# Editing an antibody against YcgZ

Our target was the two-component-system connector protein YcgZ from Erwinia: MRQDNFDTQTADMSLYFGAHDAAVPSHQETLGEVVMEILKSGMTVNRQSICAKLLSRLADVSEPDLEKHHHELIAMLFGRES

We started from this antibody Fv, its heavy (H:) and light (L:) chains each numbered sequentially: VH: QVQLVQSGAEVKKPGASVKVSCKASGYTFLDSSMHWVRQAPGQGLEWMGRIIVEYGLTKYAPRLQDRVTMTRDTSTSTVYMELSSLRSEDTAVYYCARYYIDLQSDLDVWGQGTTVTVSS VL: DVVMTQSPLSLPVTLGQPASISCKSSQSLVSSNGDNYLNWFQQRPGQSPRRLIYKASNRDSGVPDRFSGSGSGTDFTLKISRVEAEDVGVYYCMQGVSGPYTFGQGTRLEIK

Co-folded model of the target and the binder:
């Protein structure tokens, strides 16, 4: 049985197995939520609409961990990854 | 080396506006948010709001949101706070303080403060 | 708004003796990643606030090791193991987990 969904050589599944209770969502989780919001509103999913949703969320963030999280996601959309 | 340098003291009449500047140096300005905190004479600290520098995204204390505006100029690494419709109770020292996003370093560096006096 | 309550509000201390300041929040300061977003600031007479402690227990660079922070959730303490003359000032706790950010009332430390 191959390691499902993960062709990467890293143990990235362990980062998300039994995720921390109140932990910051993964980038994948937030992106999935954003895509679903766009689809639910009847708008096209693309870089611009995803970015607009992420900026809207970032504007309302109070928690430092979530500020960094959304900032990182937006940076990834523009091809910057730290 | 990290430094926040604020504009000088202001004396204003009730009903006027004041605009205080905060110039940043020694770090990546775009990787920060700037917060504003004020302190009335003999009183504690009151958070006024913040601006996320890269995108100009603001969030204000609900008590002040009708009167406060925060902007930035990325070419001069400067943040501005403007408070309109001044009242005597707005007499305070106004501080800028940074949040450095990559380090999650919340209010770790403060400006020297700007005294704003509102008197008739 | 998260209410931050400090005690005592006035703290006269003999030089060389310990000092302890309590800070209580009206709701948990635990962030999404499990950190306690409670900061301590020192404001010396005539100066801007200076951060001493971040995330409840981490001492900032250049802060003497006689300062320590502890606590979690809603109850936090700043301790100074031996008070020195330069420690005179007002100490504030601040929560940074929920906007608007809020500060305790301040604790005035003075030498008896």
């Amino acid at each position: 049985m191959r390691q499902d969904n993960f062709d990467t050589q890293t143990a990235d599944m362990s980062l998300y197995f039994g995720a921390h209770d109140a932990a910051v969502p993964s980038h994948q989780e937030t992106l999935g939520e954003v895509v679903m919001e766009i689809l639910k509103s009847g708008m096209t999913v693309n870089r611009q609409s995803i970015c607009a949703k992420l900026l809207s969320r970032l504007a309302d963030v109070s928690e430092p961990d979530l500020e960094k999280h959304h900032h990182e996601l937006i940076a990834m959309l523009f091809g910057r990854e730290s | 080396q990290v430094q926040l340098v604020q504009s000088g003291a202001e004396v204003k009449k009730p009903g006027a506006s004041v605009k205080v500047s905060c110039k940043a140096s020694g770090y990546t300005f775009l990787d920060s948010s700037m917060h504003w905190v004020r302190q009335a004479p003999g009183q504690g600290l009151e958070w006024m709001g913040r601006i996320i520098v890269e995108y100009g995204l603001t969030k204000y204390a609900p008590r002040l949101q009708d009167r406060v505006t925060m902007t930035r100029d990325t070419s001069t690494s400067t943040v501005y706070m403007e408070l309109s419709s001044l009242r005597s109770e707005d007499t305070a020292v106004y501080y800028c303080a940074r949040y450095y996003i990559d380090l999650q370093s919340d209010l770790d560096v403060w400006g020297q403060g700007t005294t704003v006096t509102v008197s008739s | 708004d998260v209410v931050m309550t400090q005690s005592p509000l006035s703290l006269p201390v003999t030089l060389g003796q310990p000092a302890s300041i309590s800070c209580k929040s009206s709701q948990s300061l635990v962030s999404s990643n499990g950190d306690n977003y409670l900061n301590w600031f020192q404001q010396r007479p005539g100066q801007s606030p200076r951060r001493l402690i971040y995330k409840a227990s981490n001492r900032d660079s250049g802060v003497p090791d006689r300062f320590s922070g502890s606590g979690s959730g809603t109850d936090f303490t700043l301790k100074i193991s031996r008070v020195e003359a330069e420690d005179v000032g007002v100490y504030y706790c601040m929560q940074g987990v929920s906007g608007p950010y809020t500060f305790g009332q301040g604790t005035r430390l003075e030498i008896k």

Every structure and every effect on binding here came from computation, not experiment.

## H:Lys59 to Arg and L:Ser32 to Met

With these two edits, the binder was predicted to bind less readily than the starting design. In CDR-H2, arginine kept the hydrogen bond to the target's Asp60 backbone but lost the one to Ser62. In CDR-L1, serine had hydrogen-bonded to target Ala23, Val24 and Glu63, whereas methionine only rested against Ala23, Val24 and Leu66. That greasy contact probably did not repay the lost bonds.

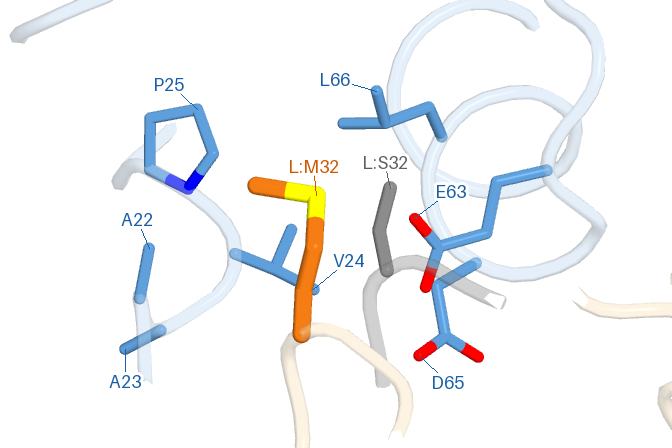
L:Ser32 to Met near target Ala23, Val24 and Glu63, with the old side chain gray, the new one orange and target residues blue. Only one of the repeated predictions is pictured each time, with dashes for its possible hydrogen bonds; a bond that most other predictions lack is treated as absent in the text.

## H:Leu57 to Asn, H:Gln104 to Asn and L:Tyr37 to Ala

This candidate showed a large loss in predicted affinity. It could not be placed reliably, so we had only the old contacts to go on. On the target, leucine had covered Leu58 and Ala59, while glutamine and tyrosine had both hydrogen-bonded to Asp65. Disturbing any of these could have hurt.

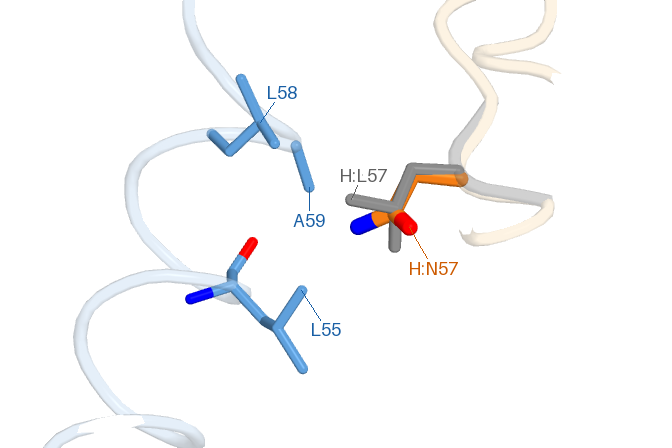
H:Leu57 to Asn, superimposed on the earlier pose, beside target Leu55, Leu58 and Ala59.

## L:Val97 to Phe

For L:Val97 to Phe, expected binding was weaker than the starting design's. This CDR-L3 position still lay against target Glu63, but L:Ser32 lost its hold on target Ala23 and Val24. The bulky ring may have shifted the fit, at a cost that a new salt bridge from H:Glu54 to target Arg80 did not cover.

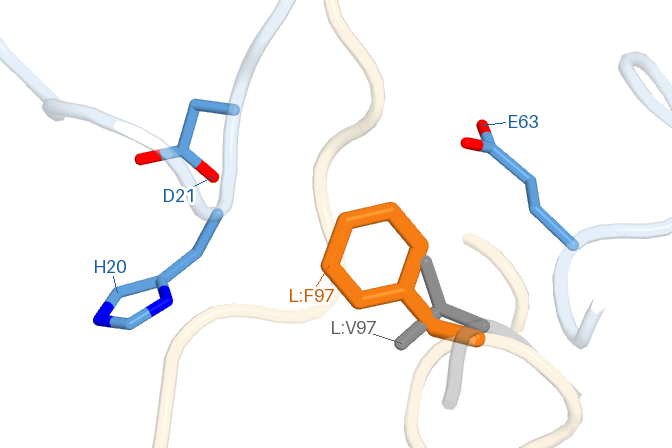
L:Val97 to Phe near target His20, Asp21 and Glu63, with the old binder superimposed on the new pose.

## H:Leu30 to Thr, H:Tyr99 to Asp and L:Asn33 to Leu

So edited, the modelled binder bound far less readily. In CDR-H3, tyrosine had lain against target Pro64 and Glu67 and bonded to the Pro64 backbone; the short, charged aspartate made no lasting contact. H:Ser33 and H:Arg50 also lost hydrogen bonds. H:Leu30 had been peripheral and L:Leu33 kept its neighbours, so the missing ring was the likeliest cause, though it was not isolated.

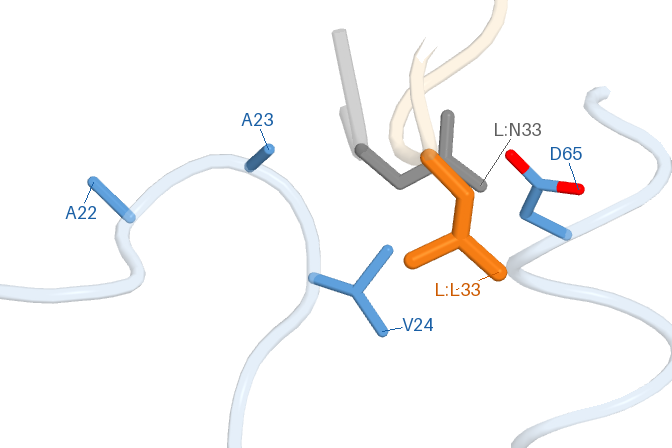
L:Asn33 to Leu beside target Val24 and Asp65.

## L:Asp35 to Asn and L:Ser98 to Ala

Modelled against the target, this candidate gained affinity. The CDR-L1 aspartate had sat near target Asp65, one negative charge beside another. Asparagine, similar in shape but neutral, plausibly relieved that repulsion. Position 98 in CDR-L3 only grazed target Ser62 before and after, although L:Tyr101 now settled against that residue. Both edits were carried forward.

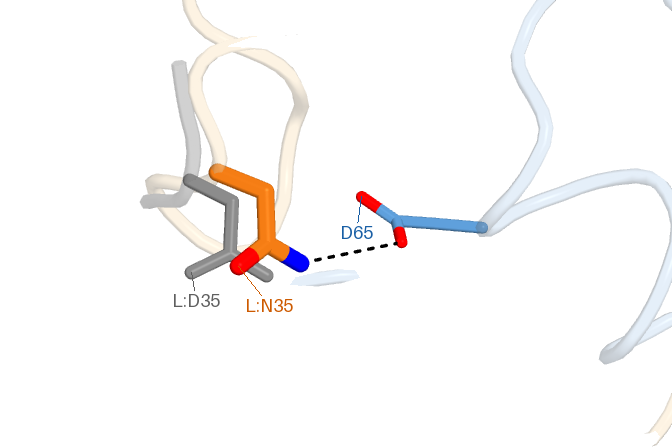
L:Asp35 to Asn beside target Asp65.

## H:Asp102 to Glu

For H:Asp102 to Glu, expected binding was stronger than that of the best design so far, and the edit was kept. This CDR-H3 side chain grew by one carbon and retained its charge. Its backbone hydrogen bond to target Lys68 faded to a glancing contact, and L:Asn33 lost a backbone bond to target Asp65. The contacts did not explain the gain.

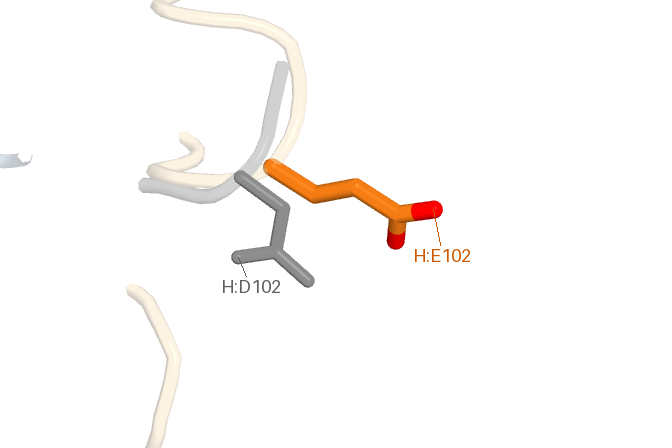
H:Asp102 to Glu, with no target residue near enough to draw.

## H:Tyr55 to Phe, L:Ser31 to Glu and L:Ser32 to Trp

Carrying these edits, the binder was predicted to bind far less readily, and no trustworthy structure emerged. L:Ser31 had hydrogen-bonded to target Asp65, which would tend to repel a glutamate. Tryptophan may have been too large for serine's place by target Ala23, Val24 and Glu63. Phenylalanine preserved the ring that had met target Leu55, Leu58, His71 and Ile74, but we could not clear it of blame.

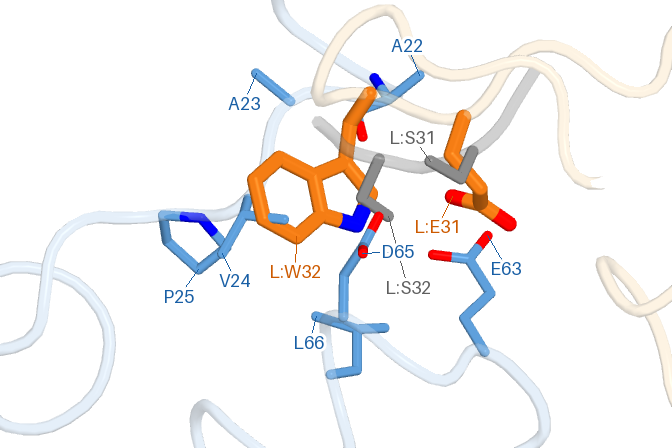
L:Ser32 to Trp and L:Ser31 to Glu, superimposed on the earlier pose, near target Val24, Glu63 and Asp65.

## H:Lys59 to Arg and H:Ile101 to Thr

Here the computed result was a large loss in affinity. Arginine kept the hydrogen bonds to target Asp60 and Ser62 but no longer nestled against Asp60, and L:Ser31 lost its bond to target Asp65. In CDR-H3, threonine still met target Lys68 and His71. Its hydroxyl may have suited that spot poorly, but such modest changes hardly explained the size of the drop.

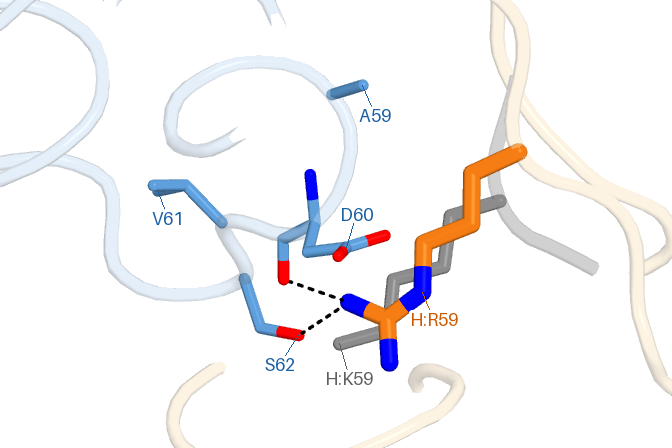
H:Lys59 to Arg beside target Asp60 and Ser62.

## H:Ile101 to Val, H:Gln104 to Thr and H:Asp106 to Gln

This CDR-H3 candidate was expected to bind more strongly than the best design so far. Valine kept a nonpolar contact with target Lys68 and His71. Threonine gave up a hydrogen bond to target Asp65, as did L:Asn33, but added contact with Pro64. Glutamine at 106 stayed against target Pro64 while removing a negative charge near an acidic stretch, which may have helped. All three edits went forward together.

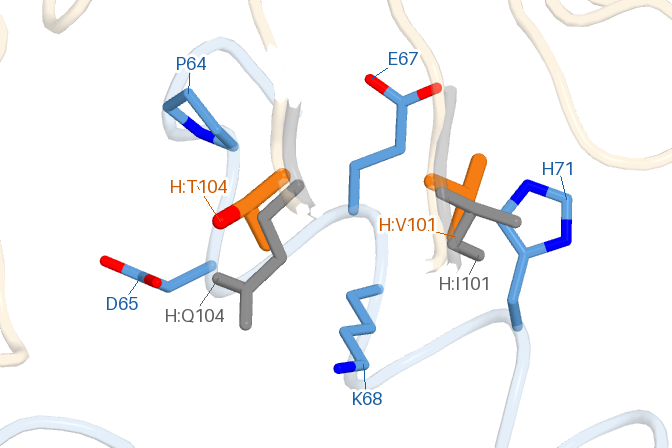
H:Ile101 to Val and H:Gln104 to Thr near target Pro64, Lys68 and His71.

## H:Tyr99 to Trp

With H:Tyr99 changed to Trp, the modelled binder bound less readily. The larger ring still covered target Pro64 and Glu67, but the hydrogen bond to the Pro64 backbone vanished, and H:Glu102 and H:Thr104 each lost a contact. An aromatic ring alone was apparently not enough; tyrosine's hydroxyl and size seemed to matter.

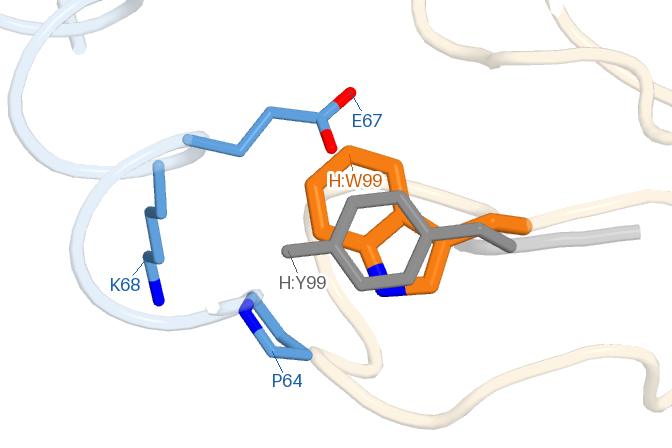
H:Tyr99 to Trp beside target Pro64, Glu67 and Lys68.

## H:Tyr99 to Ile and L:Asn33 to Trp

Set against the target, this candidate suffered a large loss in predicted affinity. Tryptophan spread across more of the target, adding Ala23, Pro25 and Leu66. But isoleucine kept none of tyrosine's contacts, and H:Val101 came away from target Lys68 and His71. Extra light-chain contact apparently could not make up for a loosened CDR-H3.

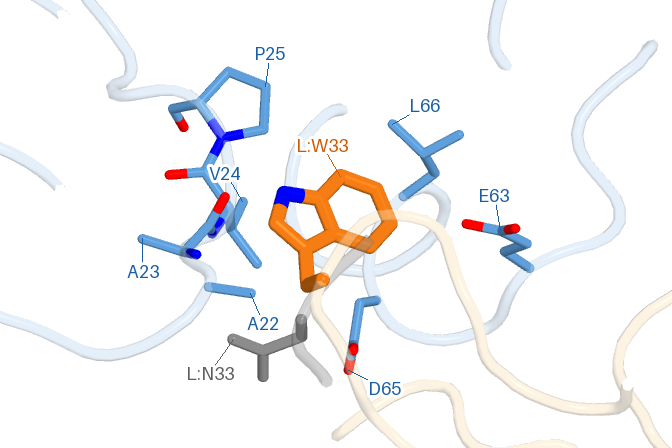
L:Asn33 to Trp near target Ala23, Val24, Pro25, Asp65 and Leu66.

## H:Val101 to Tyr and H:Thr104 to Glu

For this pair, expected binding was on par with the best design so far. Tyrosine added a hydrogen bond to target Glu67, and glutamate formed a salt bridge with target Lys68. Other contacts came and went, including the loss of H:Glu102's bond to Lys68. The new polar pairings may only have repaid the cost of shedding water. Neither edit was kept.

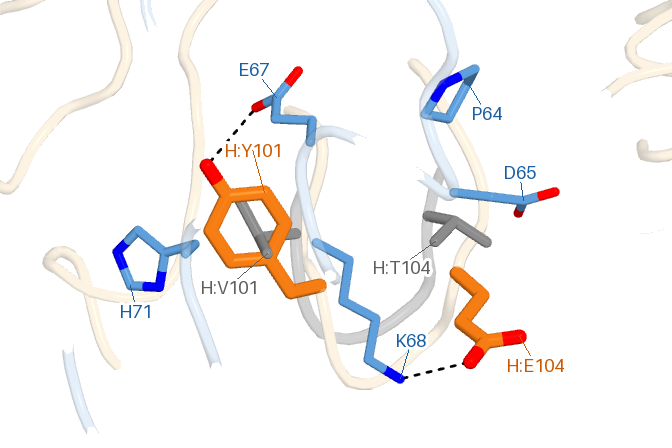
H:Val101 to Tyr and H:Thr104 to Glu near target Glu67, Lys68 and His71.

## H:Arg50 to Asn and L:Ser32 to Met

After these edits, the binder was predicted to bind far less readily. The long CDR-H2 arginine had hydrogen-bonded to the target backbone at Leu58, Ala59 and Val61; asparagine, probably too short, found no stable partner. Methionine lost serine's bond to target Ala23 and its side-chain bond to Glu63, though its backbone bonded to Glu63 and Asp65. Either edit could have contributed.

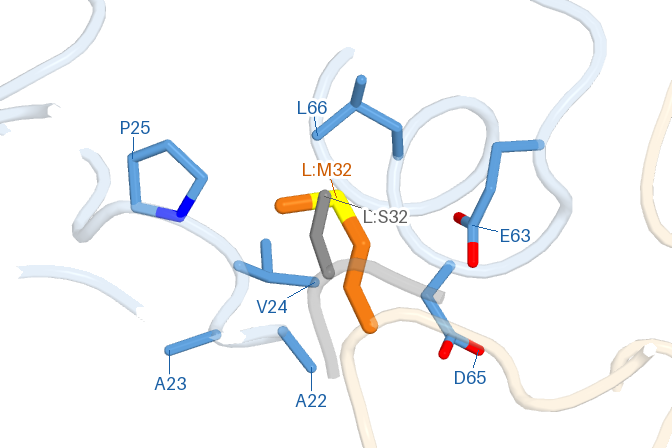
L:Ser32 to Met near target Val24, Glu63, Asp65 and Leu66.

## H:Arg50 to Asn, H:Tyr55 to Gln and L:Tyr37 to Thr

This candidate's computed affinity fell steeply, and its placement was uncertain. It gave up the backbone-binding arginine and two rings, one from the target's hydrophobic Leu55, Leu58 and Ile74 patch, the other from Pro64 and Asp65. Smaller polar side chains presumably could not fill those roles.

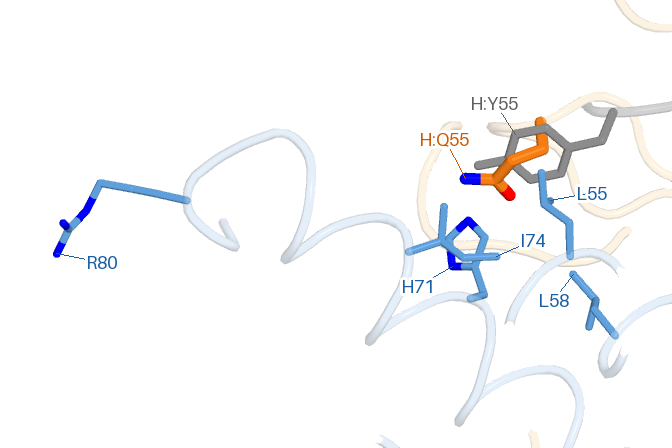
H:Tyr55 to Gln, superimposed on the earlier pose, near target Leu55, Leu58, His71 and Ile74.

## L:Val97 to His and L:Tyr101 to Met

For this CDR-L3 candidate, expected binding was weaker than that of the best design so far. Histidine only brushed target Glu63, where valine had sat snugly. Methionine, lacking both ring and hydroxyl, lost tyrosine's contact with target Ser62 and the hydrogen bond to its backbone. Both changes plausibly loosened the hold on this target loop.

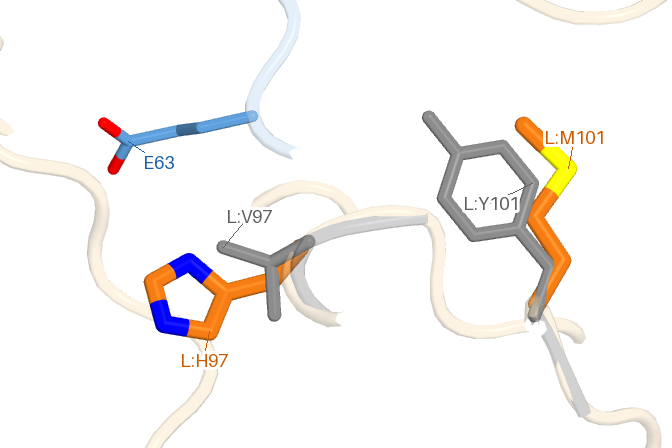
L:Val97 to His and L:Tyr101 to Met near target Glu63, with the old binder superimposed on the new pose.

## H:Val101 to Tyr and L:Ser31 to Asn

With these edits, the modelled binder bound about as before. Tyrosine again hydrogen-bonded to target Glu67, but asparagine lost serine's bond to target Asp65, and H:Lys59, H:Glu102 and H:Thr104 each shed a contact. Gains and losses may have cancelled, and neither edit was kept.

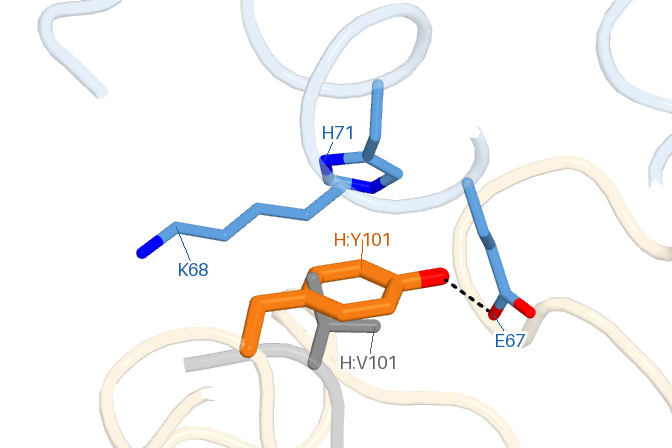
H:Val101 to Tyr beside target Glu67, Lys68 and His71.

## The edits carried forward

The best design overall combined L:Asp35 to Asn, L:Ser98 to Ala, H:Ile101 to Val, H:Asp102 to Glu, H:Gln104 to Thr and H:Asp106 to Gln. Its interface was modelled with confidence, and its predicted binding was far better than at the start.

Its sequence was: VH: QVQLVQSGAEVKKPGASVKVSCKASGYTFLDSSMHWVRQAPGQGLEWMGRIIVEYGLTKYAPRLQDRVTMTRDTSTSTVYMELSSLRSEDTAVYYCARYYVELTSQLDVWGQGTTVTVSS VL: DVVMTQSPLSLPVTLGQPASISCKSSQSLVSSNGNNYLNWFQQRPGQSPRRLIYKASNRDSGVPDRFSGSGSGTDFTLKISRVEAEDVGVYYCMQGVAGPYTFGQGTRLEIK

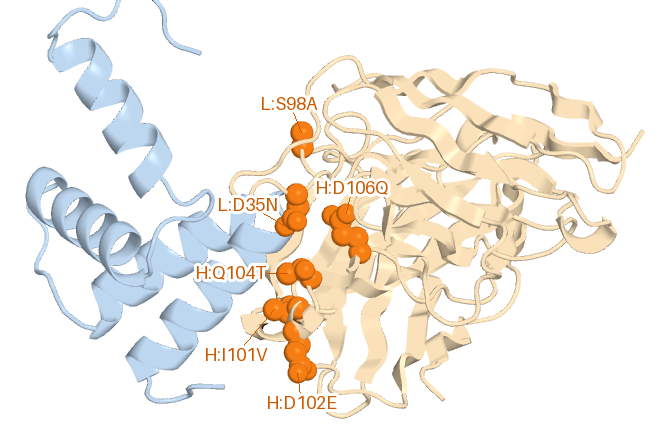
The final complex, with the target pale blue, the binder pale orange and the changed side chains as orange spheres.

## What YcgZ wanted from a binder

The predictions favored neutral hydrogen-bonding partners around the target's acidic residues: L:Ser31, L:Asn35 and L:Tyr37 at Asp65, the small L:Ser32 at Glu63, and H:Ser33 at Glu67. They favored tyrosines that both touched the target and bonded to its backbone, H:Tyr99 at Pro64 and L:Tyr101 at Ser62.

Nearby, the long, basic H:Arg50 and H:Lys59 reached the target backbone from Leu58 to Val61, while H:Ile52, H:Tyr55 and H:Leu57 covered the hydrophobic patch around Leu58. Heavy-chain position 101, facing target Lys68 and His71, accommodated isoleucine, valine or tyrosine.

Single edits argued against larger side chains at H:Tyr99 and L:Val97. Combined edits argued, less directly, against bulk at L:Ser32, acids at light-chain positions 31 and 35, and the removal of H:Arg50 or the contacting tyrosines. Overall, the predictions favored keeping those anchors and making small adjustments of charge and size around them.